Substitutions in a minibinder against cytochrome c

Our target is cytochrome c from Alcanivoracaceae, possibly a single domain of it.

Target sequence: MKKVSLLIPVLAAGLLSACGKGPNEAAEYRESVFKATAWHFGTLGAMAKGEQPFDQAVFEEKAGIVADLSRLPWEGFTDAGSADGSHAKPAIWENRADFEGKAQDFQDAAAELAEMAGGADQQALFAQVGKVGETCRACHTEYRER

Starting minibinder: SEEERDRIARFLRENGGVDAFVKFKVNDVWEEGDLSDDEADDAYDLVVRAFDENEDPADALEVLIEELRDRGYDALAEIVEDLLRHLRR

A model of the two together, with the target as the first chain:
């Protein structure tokens, strides 16, 4: 059997790449947070659309995770230079107050979903999942390249 | 598949959420490139208005279909028409 030592050089090279911070590190951060958010929100959406059976414990867990993640990507929107080579439109920095208002709408909707998750009936939960999705779309159509 | 669409329609009849389902489909059609950014915003507002003005989901879908077709949002209209057909089965 081959020894584990053959893998150590690959790991060290990866660490050196992380030390070479480029101008797009902020973009990589926010996109990673959005991808994690989409992963967990996707489960909530599948339940709301009837594509997956409703599971109370899973719904509560995912709603909490989405609410937590909803607060994270905004520090990654540093300056307009961080838009280069990413999906972010320059309009974000031209209309910063509107962008931040939409970001707050998403955070508020996600927080409300998490607060409701333990006690509201399914119809109300699914409506709030739709509201969270609405806030995502509203920001994406104006500020995200497809 | 037809079978999956029937299953989803039964789910929506039993649990509600037709308006949320259609809102998700606006985003899906926009992601696929079949609506521009402005058309997606308009389509979303049409969905909201149709369900605000009509308490019965089937009535809301009928109004929505007419509005979508009038604007040329045919991909979304087809999805909504298919949903309405399955809800009435």
């Amino acid at each position: 059997m081959k020894k584990v030592s053959l893998l150590i050089p690959v790991l060290a090279a990866g660490l050196l790449s992380a030390c070479g911070k480029g101008p797009n590190e902020a973009a990589e951060y926010r996109e990673s947070v959005f991808k994690a958010t989409a992963w967990h929100f996707g489960t909530l959406g599948a339940m709301a659309k009837g594509e997956q059976p409703f599971d109370q414990a899973v719904f509560e867990e995912k709603a909490g995770i989405v609410a937590d993640l909803s607060r994270l990507p905004w520090e990654g929107f540093t300056d307009a230079g961080s838009a280069d080579g990413s999906h972010a439109k320059p309009a974000i920095w031209e209309n910063r107050a509107d962008f931040e208002g939409k970001a707050q709408d998403f955070q508020d909707a996600a927080a409300e979903l998490a607060e409701m998750a333990g006690g509201a009936d399914q119809q109300a939960l699914f409506a709030q999942v739709g509201k969270v999705g609405e806030t995502c779309r509203a920001c994406h159509t104006e500020y995200r390249e497809r | 598949s037809e079978e999956e669409r029937d299953r989803i329609a039964r789910f929506l009849r039993e649990n509600g959420g037709v308006d949320a389902f259609v809102k998700f489909k606006v985003n899906d059609v926009w992601e696929e490139g079949d609506l521009s950014d402005d058309e997606a915003d308009d389509a979303y507002d049409l969905v909201v208005r149709a369900f605000d003005e009509n308490e019965d989901p089937a009535d809301a879908l009928e109004v929505l279909i007419e509005e979508l077709r009038d604007r040329g949002y045919d991909a979304l209209a087809e999805i909504v028409e298919d949903l309405l057909r399955h809800l009435r089965r």

Every structure and every effect on binding described here comes from computation, not experiment.

1. We begin with F11I and L12F, in the binder's first helix. The predicted verdict: an impaired binder. In the starting design, our baseline, F11 rests against target K49, G50 and F126, while L12 grazes target A48. The mutant cannot be placed reliably on the target, and we cannot blame either substitution alone.

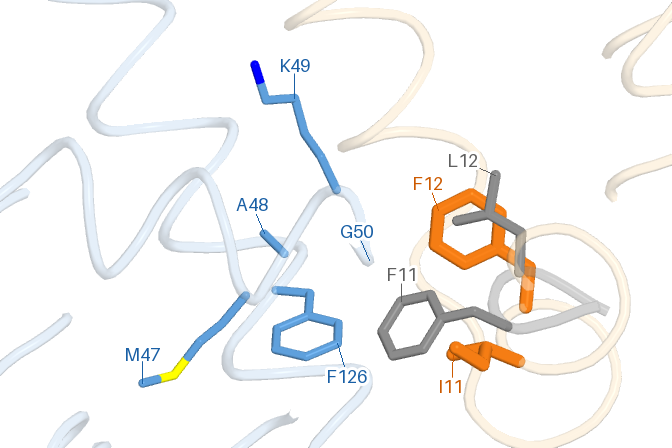
F11I and L12F near target M47, A48, K49, G50 and F126, with old side chains gray, new ones orange and target residues blue. These views use one predicted model apiece and draw its polar contacts as dashes; the description keeps to bonds found in a majority of the models.

2. Take F24R in helix 2 with D37Y in helix 3. The pair is expected to weaken the complex. Binder F24 nestles among target F41, G45, K49 and V129, and binder D37 forms salt bridges with target K89 and R146. No dependable structure emerges, but adding charge to a largely nonpolar patch and removing an acid from a basic one could both hurt.

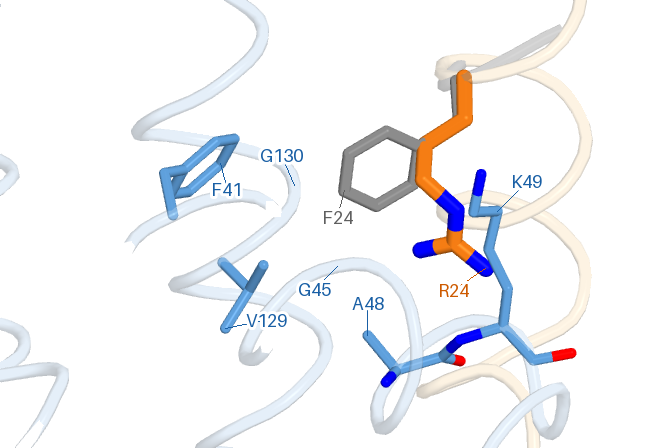
F24R, overlaid on the baseline pose, among target F41, G45, K49 and V129.

3. Due to A20V, in helix 2, the modelled interaction is greatly reinforced. Alanine only skims target F126 and G130, whereas valine sits against G130. Glycine has no side chain, so valine's extra methyl groups probably fill space left over the target helix. This mutant becomes the baseline.

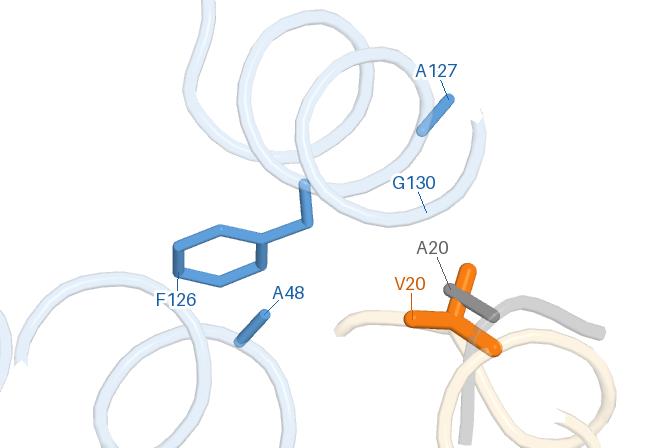
A20V beside target F126, A127 and G130.

4. Mutant D37T is predicted to be affinity-lowering. The baseline aspartate pairs with target K89 and leans on T141, while threonine merely brushes T141. Binder W30 also loses T141. A new salt bridge from binder K23 to target E134 apparently cannot make up for these losses, so we keep D37.

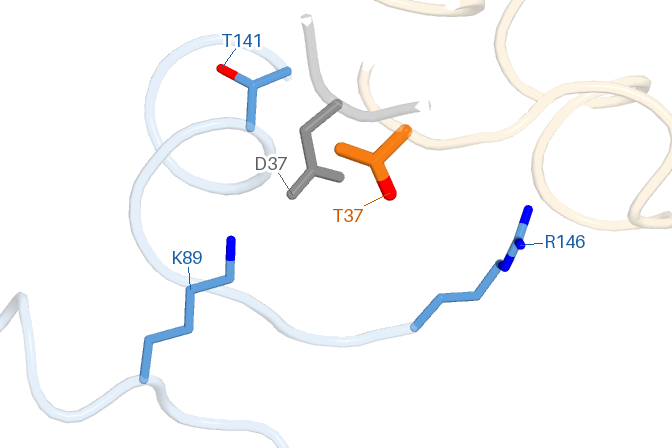
D37T with target K89, T141 and R146.

5. Once Y44F is introduced in helix 3, predicted binding becomes weaker. Both rings lie against target E134 and R137, but phenylalanine lacks the hydroxyl that hydrogen-bonds to E134. That loss is the likely cost, even though binder K23 picks up E134.

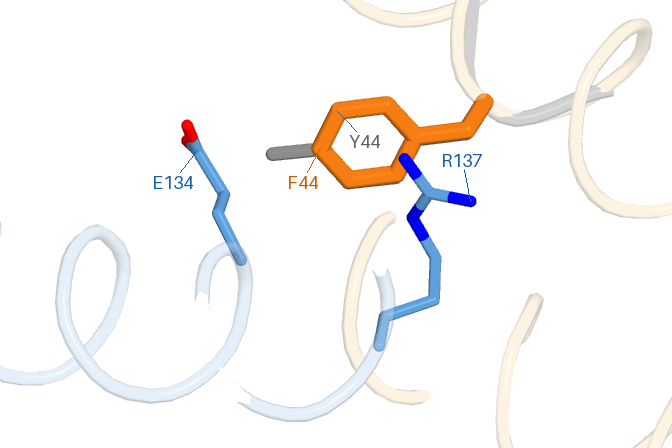
Y44F beside target E134 and R137.

6. Next comes D37H with Y44W. The computed verdict: impaired binding. Histidine gives up the salt bridge to target K89 for glancing contacts with R137, H140, T141 and R144. Tryptophan keeps tyrosine's packing without its hydrogen bond, and binder W30 slips off target H140 and T141. Both lost polar contacts may matter, as the single mutants suggest.

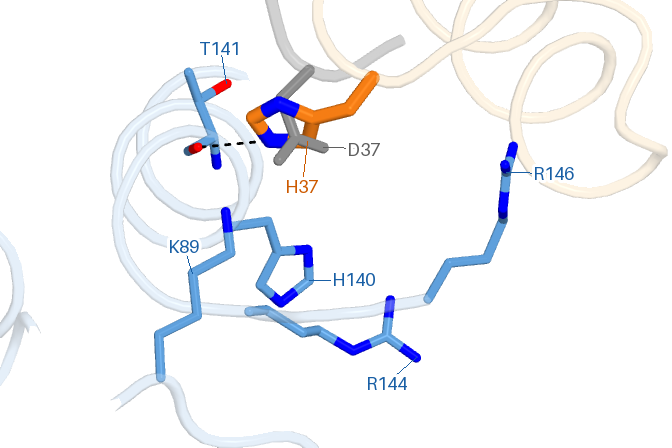
D37H among target K89, H140, T141, R144 and R146.

7. Note that W30K, in helix 2, is expected to weaken the complex severely. Tryptophan spreads across target H140, T141, R144 and R146, with a backbone hydrogen bond to R146. Lysine finds no lasting partner, plausibly because a flexible cation suits this arginine-rich surface poorly. Binder L35 and D37 lose their contacts too, and new salt bridges elsewhere do not compensate.

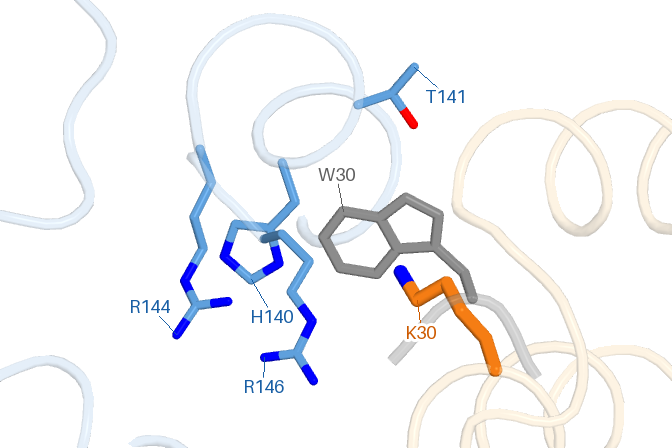
W30K facing target H140, T141, R144 and R146.

8. With W30Y, the computed interaction is reinforced. Tyrosine covers less of the target but retains T141, R146 and the backbone hydrogen bond. Elsewhere, binder K25 and D28 form salt bridges with target E51 and K49 respectively, although K25 also nears the like-charged K49. Perhaps the smaller ring lets helix 2 settle differently. We carry Y30 forward.

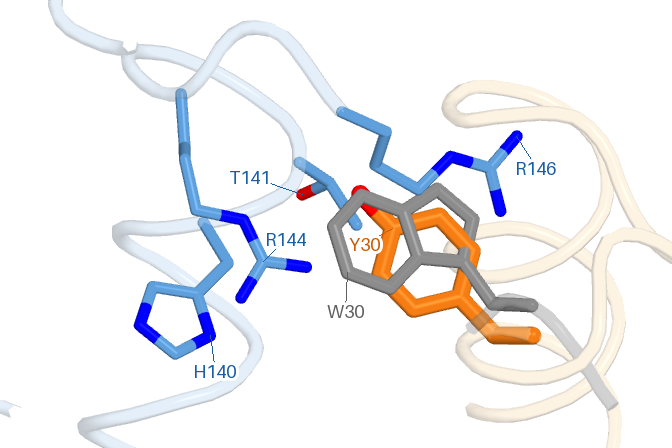
W30Y facing target H140, T141, R144 and R146.

9. Mutant G16P, in the loop after helix 1, is modelled as affinity-lowering. Proline presses on target Q123, which glycine only grazes, and binder F11 gains target A48. These contacts don't explain the result, though proline's rigid backbone may strain the turn.

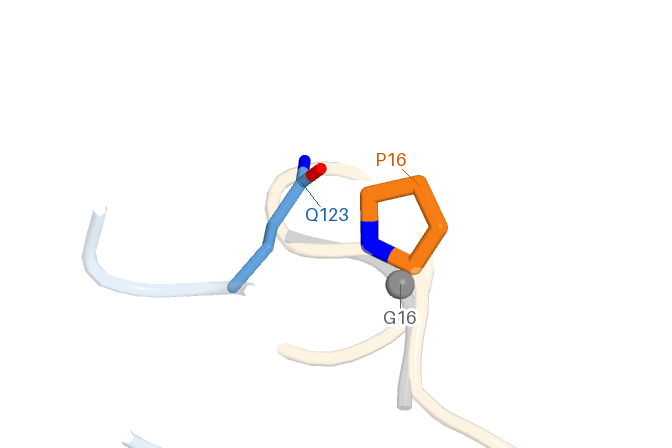
G16P next to target Q123.

10. Once F21I and D41H enter helices 2 and 3, predicted binding becomes much weaker. Binder F21 normally lies against target K49, while D41 forms a salt bridge with target R137 and a hydrogen bond with T141. The mutant has no trustworthy placement, and losing the ring, the acid or both could be responsible.

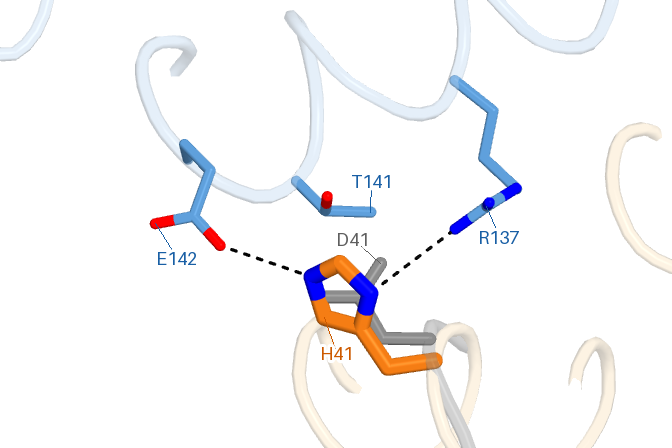
D41H near target R137, T141 and E142.

11. Now consider N15I and G17T, flanking the loop between helices 1 and 2. The predicted verdict: an improved binder. Asparagine hardly reaches target Q122 and Q123, and glycine has no stable contact. Isoleucine now fits against Q122, Q123 and F126, and threonine against Q123 and F126. Binder G16 gains a backbone hydrogen bond to Q123, while F11 loses target K49. Added nonpolar surface probably helps, though we cannot divide the credit. Both substitutions join the baseline.

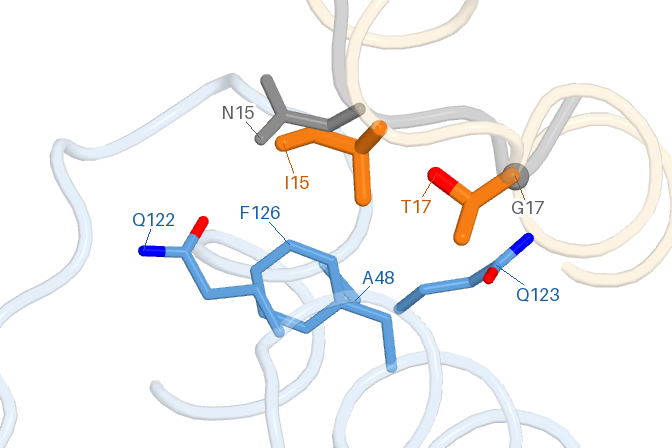
N15I and G17T with target Q122, Q123 and F126.

12. The pair R7S and F21Q is expected to weaken the complex. In helix 1, serine loses arginine's hydrogen bond to the backbone of target G50. Glutamine trades the ring's packing against target K49 for a hydrogen bond to the A48 backbone. Binder F11 regains K49, but I15, G16 and V20 lose contacts with target Q122, Q123 and F126, suggesting a wider loosening.

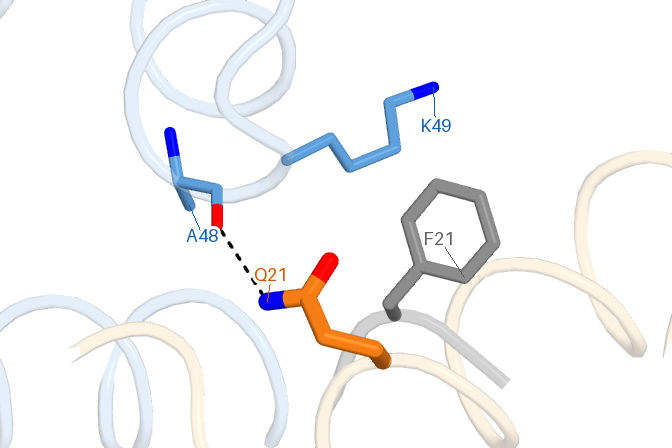
F21Q beside target A48 and K49.

13. With F11W, the modelled interaction is essentially undisturbed. The larger ring keeps target G50 and F126 and adds A48, while binder I15 loses target Q122. Gain and loss may cancel, and the baseline keeps F11.

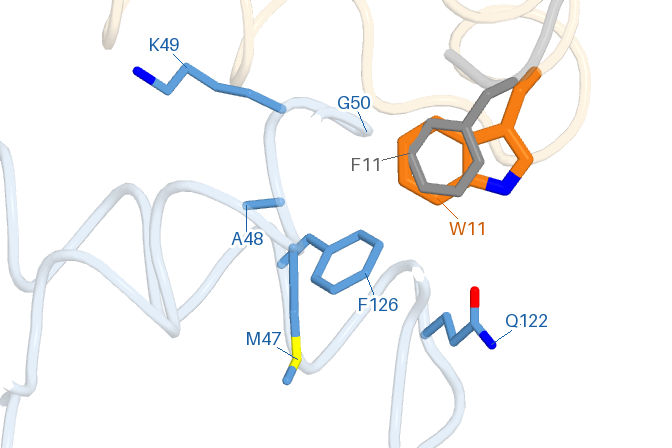
F11W among target A48, G50, Q122 and F126.

14. Mutant F11Q is predicted to be roughly affinity-preserving. Glutamine makes only light contact with target M47, G50 and F126, so the aromatic packing here seems dispensable in this baseline, perhaps because binder I15 and T17 also cover F126.

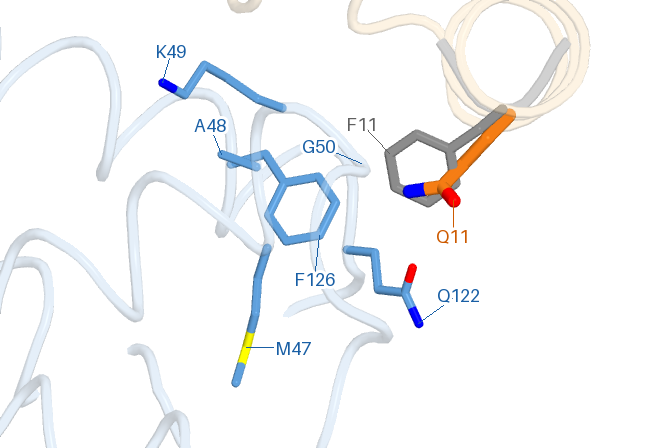
F11Q near target M47, G50 and F126.

15. Once F11E is introduced, computed binding is neither appreciably tighter nor weaker. Glutamate just brushes target G50 and leaves F126 altogether. Even a charge is tolerated, which again suggests that this side chain contributes little. The baseline stays.

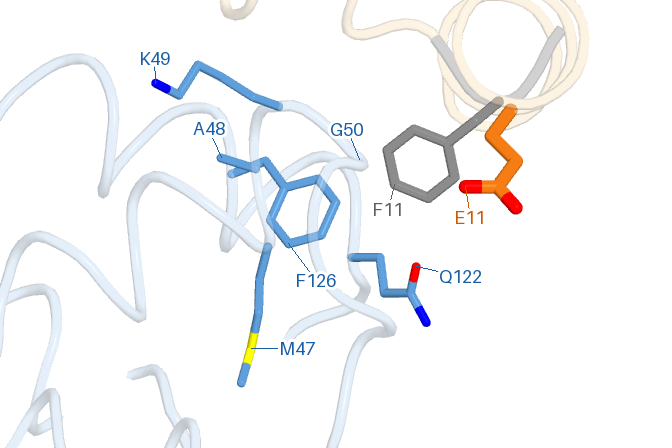
F11E near target K49, G50 and F126.

16. We turn to L35K, in the loop before helix 3. The predicted verdict: a badly impaired binder. Leucine's backbone hydrogen bond to target R146 gives way to a faint contact, and binder Y30 loses its packing against target T141 and R146. Leucine may hold both the loop and that ring in position.

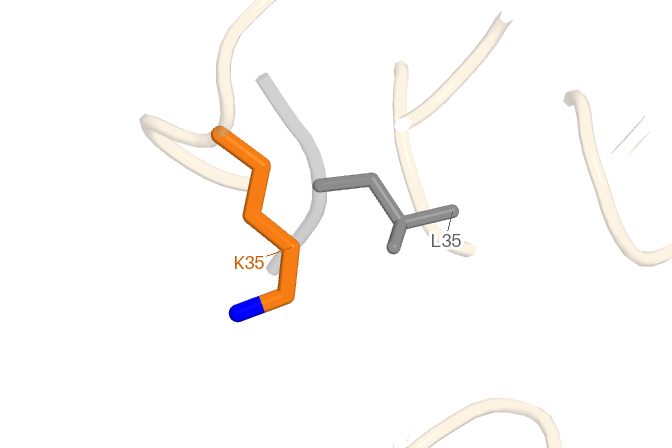
L35K, with the old binder overlaid on the new pose and no target residue close enough to draw.

17. Note that Y30L is expected to weaken the complex. Leucine still meets target R146 but loses T141 and the backbone hydrogen bond. Binder L35 lets go of R146 and D37 of target K89, although binder E31 gains a salt bridge to R146. A flat ring seems to organize this region better than a branched chain.

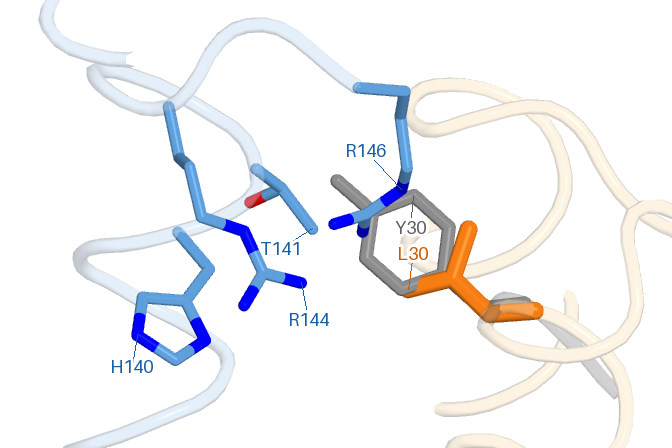
Y30L facing target H140, T141, R144 and R146.

18. Due to I8A and F11L together, in helix 1, the modelled interaction is sharply undermined. Isoleucine skims target K49, G50 and E51, whereas alanine settles against G50. Leucine loses target F126 and scarcely reaches G50. The contacts hardly explain so large a drop. Position 11's tolerance casts suspicion on I8A, but no mutant isolates it.

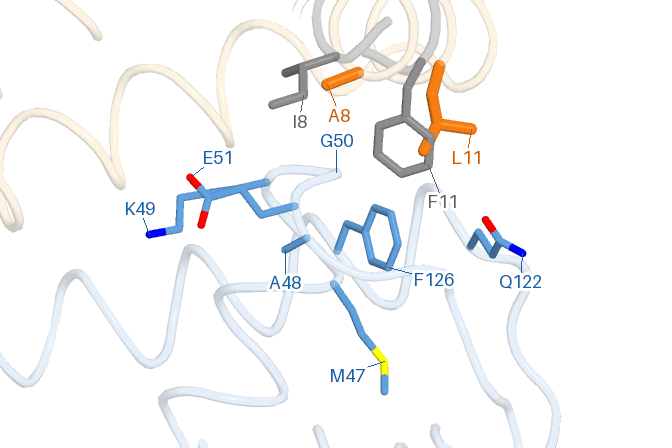
I8A and F11L near target K49, G50, E51 and F126.

The best design overall is mutant 11, which carries N15I, G17T, A20V and W30Y and is predicted to bind far better than the start.

Final sequence: SEEERDRIARFLREIGTVDVFVKFKVNDVYEEGDLSDDEADDAYDLVVRAFDENEDPADALEVLIEELRDRGYDALAEIVEDLLRHLRR

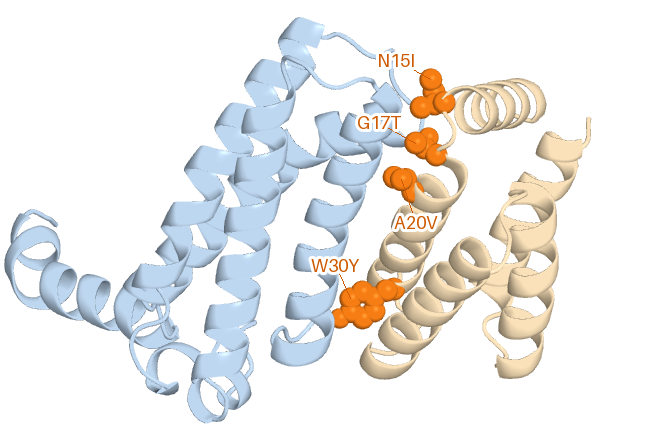
The final complex, with the target pale blue, the binder pale orange and side chains that differ from the start as orange spheres.

So what does this target want? Around its Q122, Q123, F126 and G130, the predictions favor compact, branched side chains: binder V20, and I15 with T17, on either side of a flexible G16. The patch at target F41, G45, K49 and V129 takes binder F24, with F21 and D28 also meeting K49 and R7 reaching the G50 backbone, though none of these is tested alone.

At target T141 and R146, the predictions favor an aromatic residue at binder position 30, tyrosine over tryptophan, supported by L35. Binder acids E31, D37 and D41 complement target R144, K89 and R137. Tyrosine is preferred at binder position 44, although its hydrogen bond to target E134 is absent from the final model.

Binder position 11 accepts aromatic, polar or acidic side chains in the final background. The predictions disfavor proline at 16, lysine or leucine at 30, lysine at 35 and loss of the acid at 37, along with the tested pairs that replace I8, L12, F21, F24 or D41.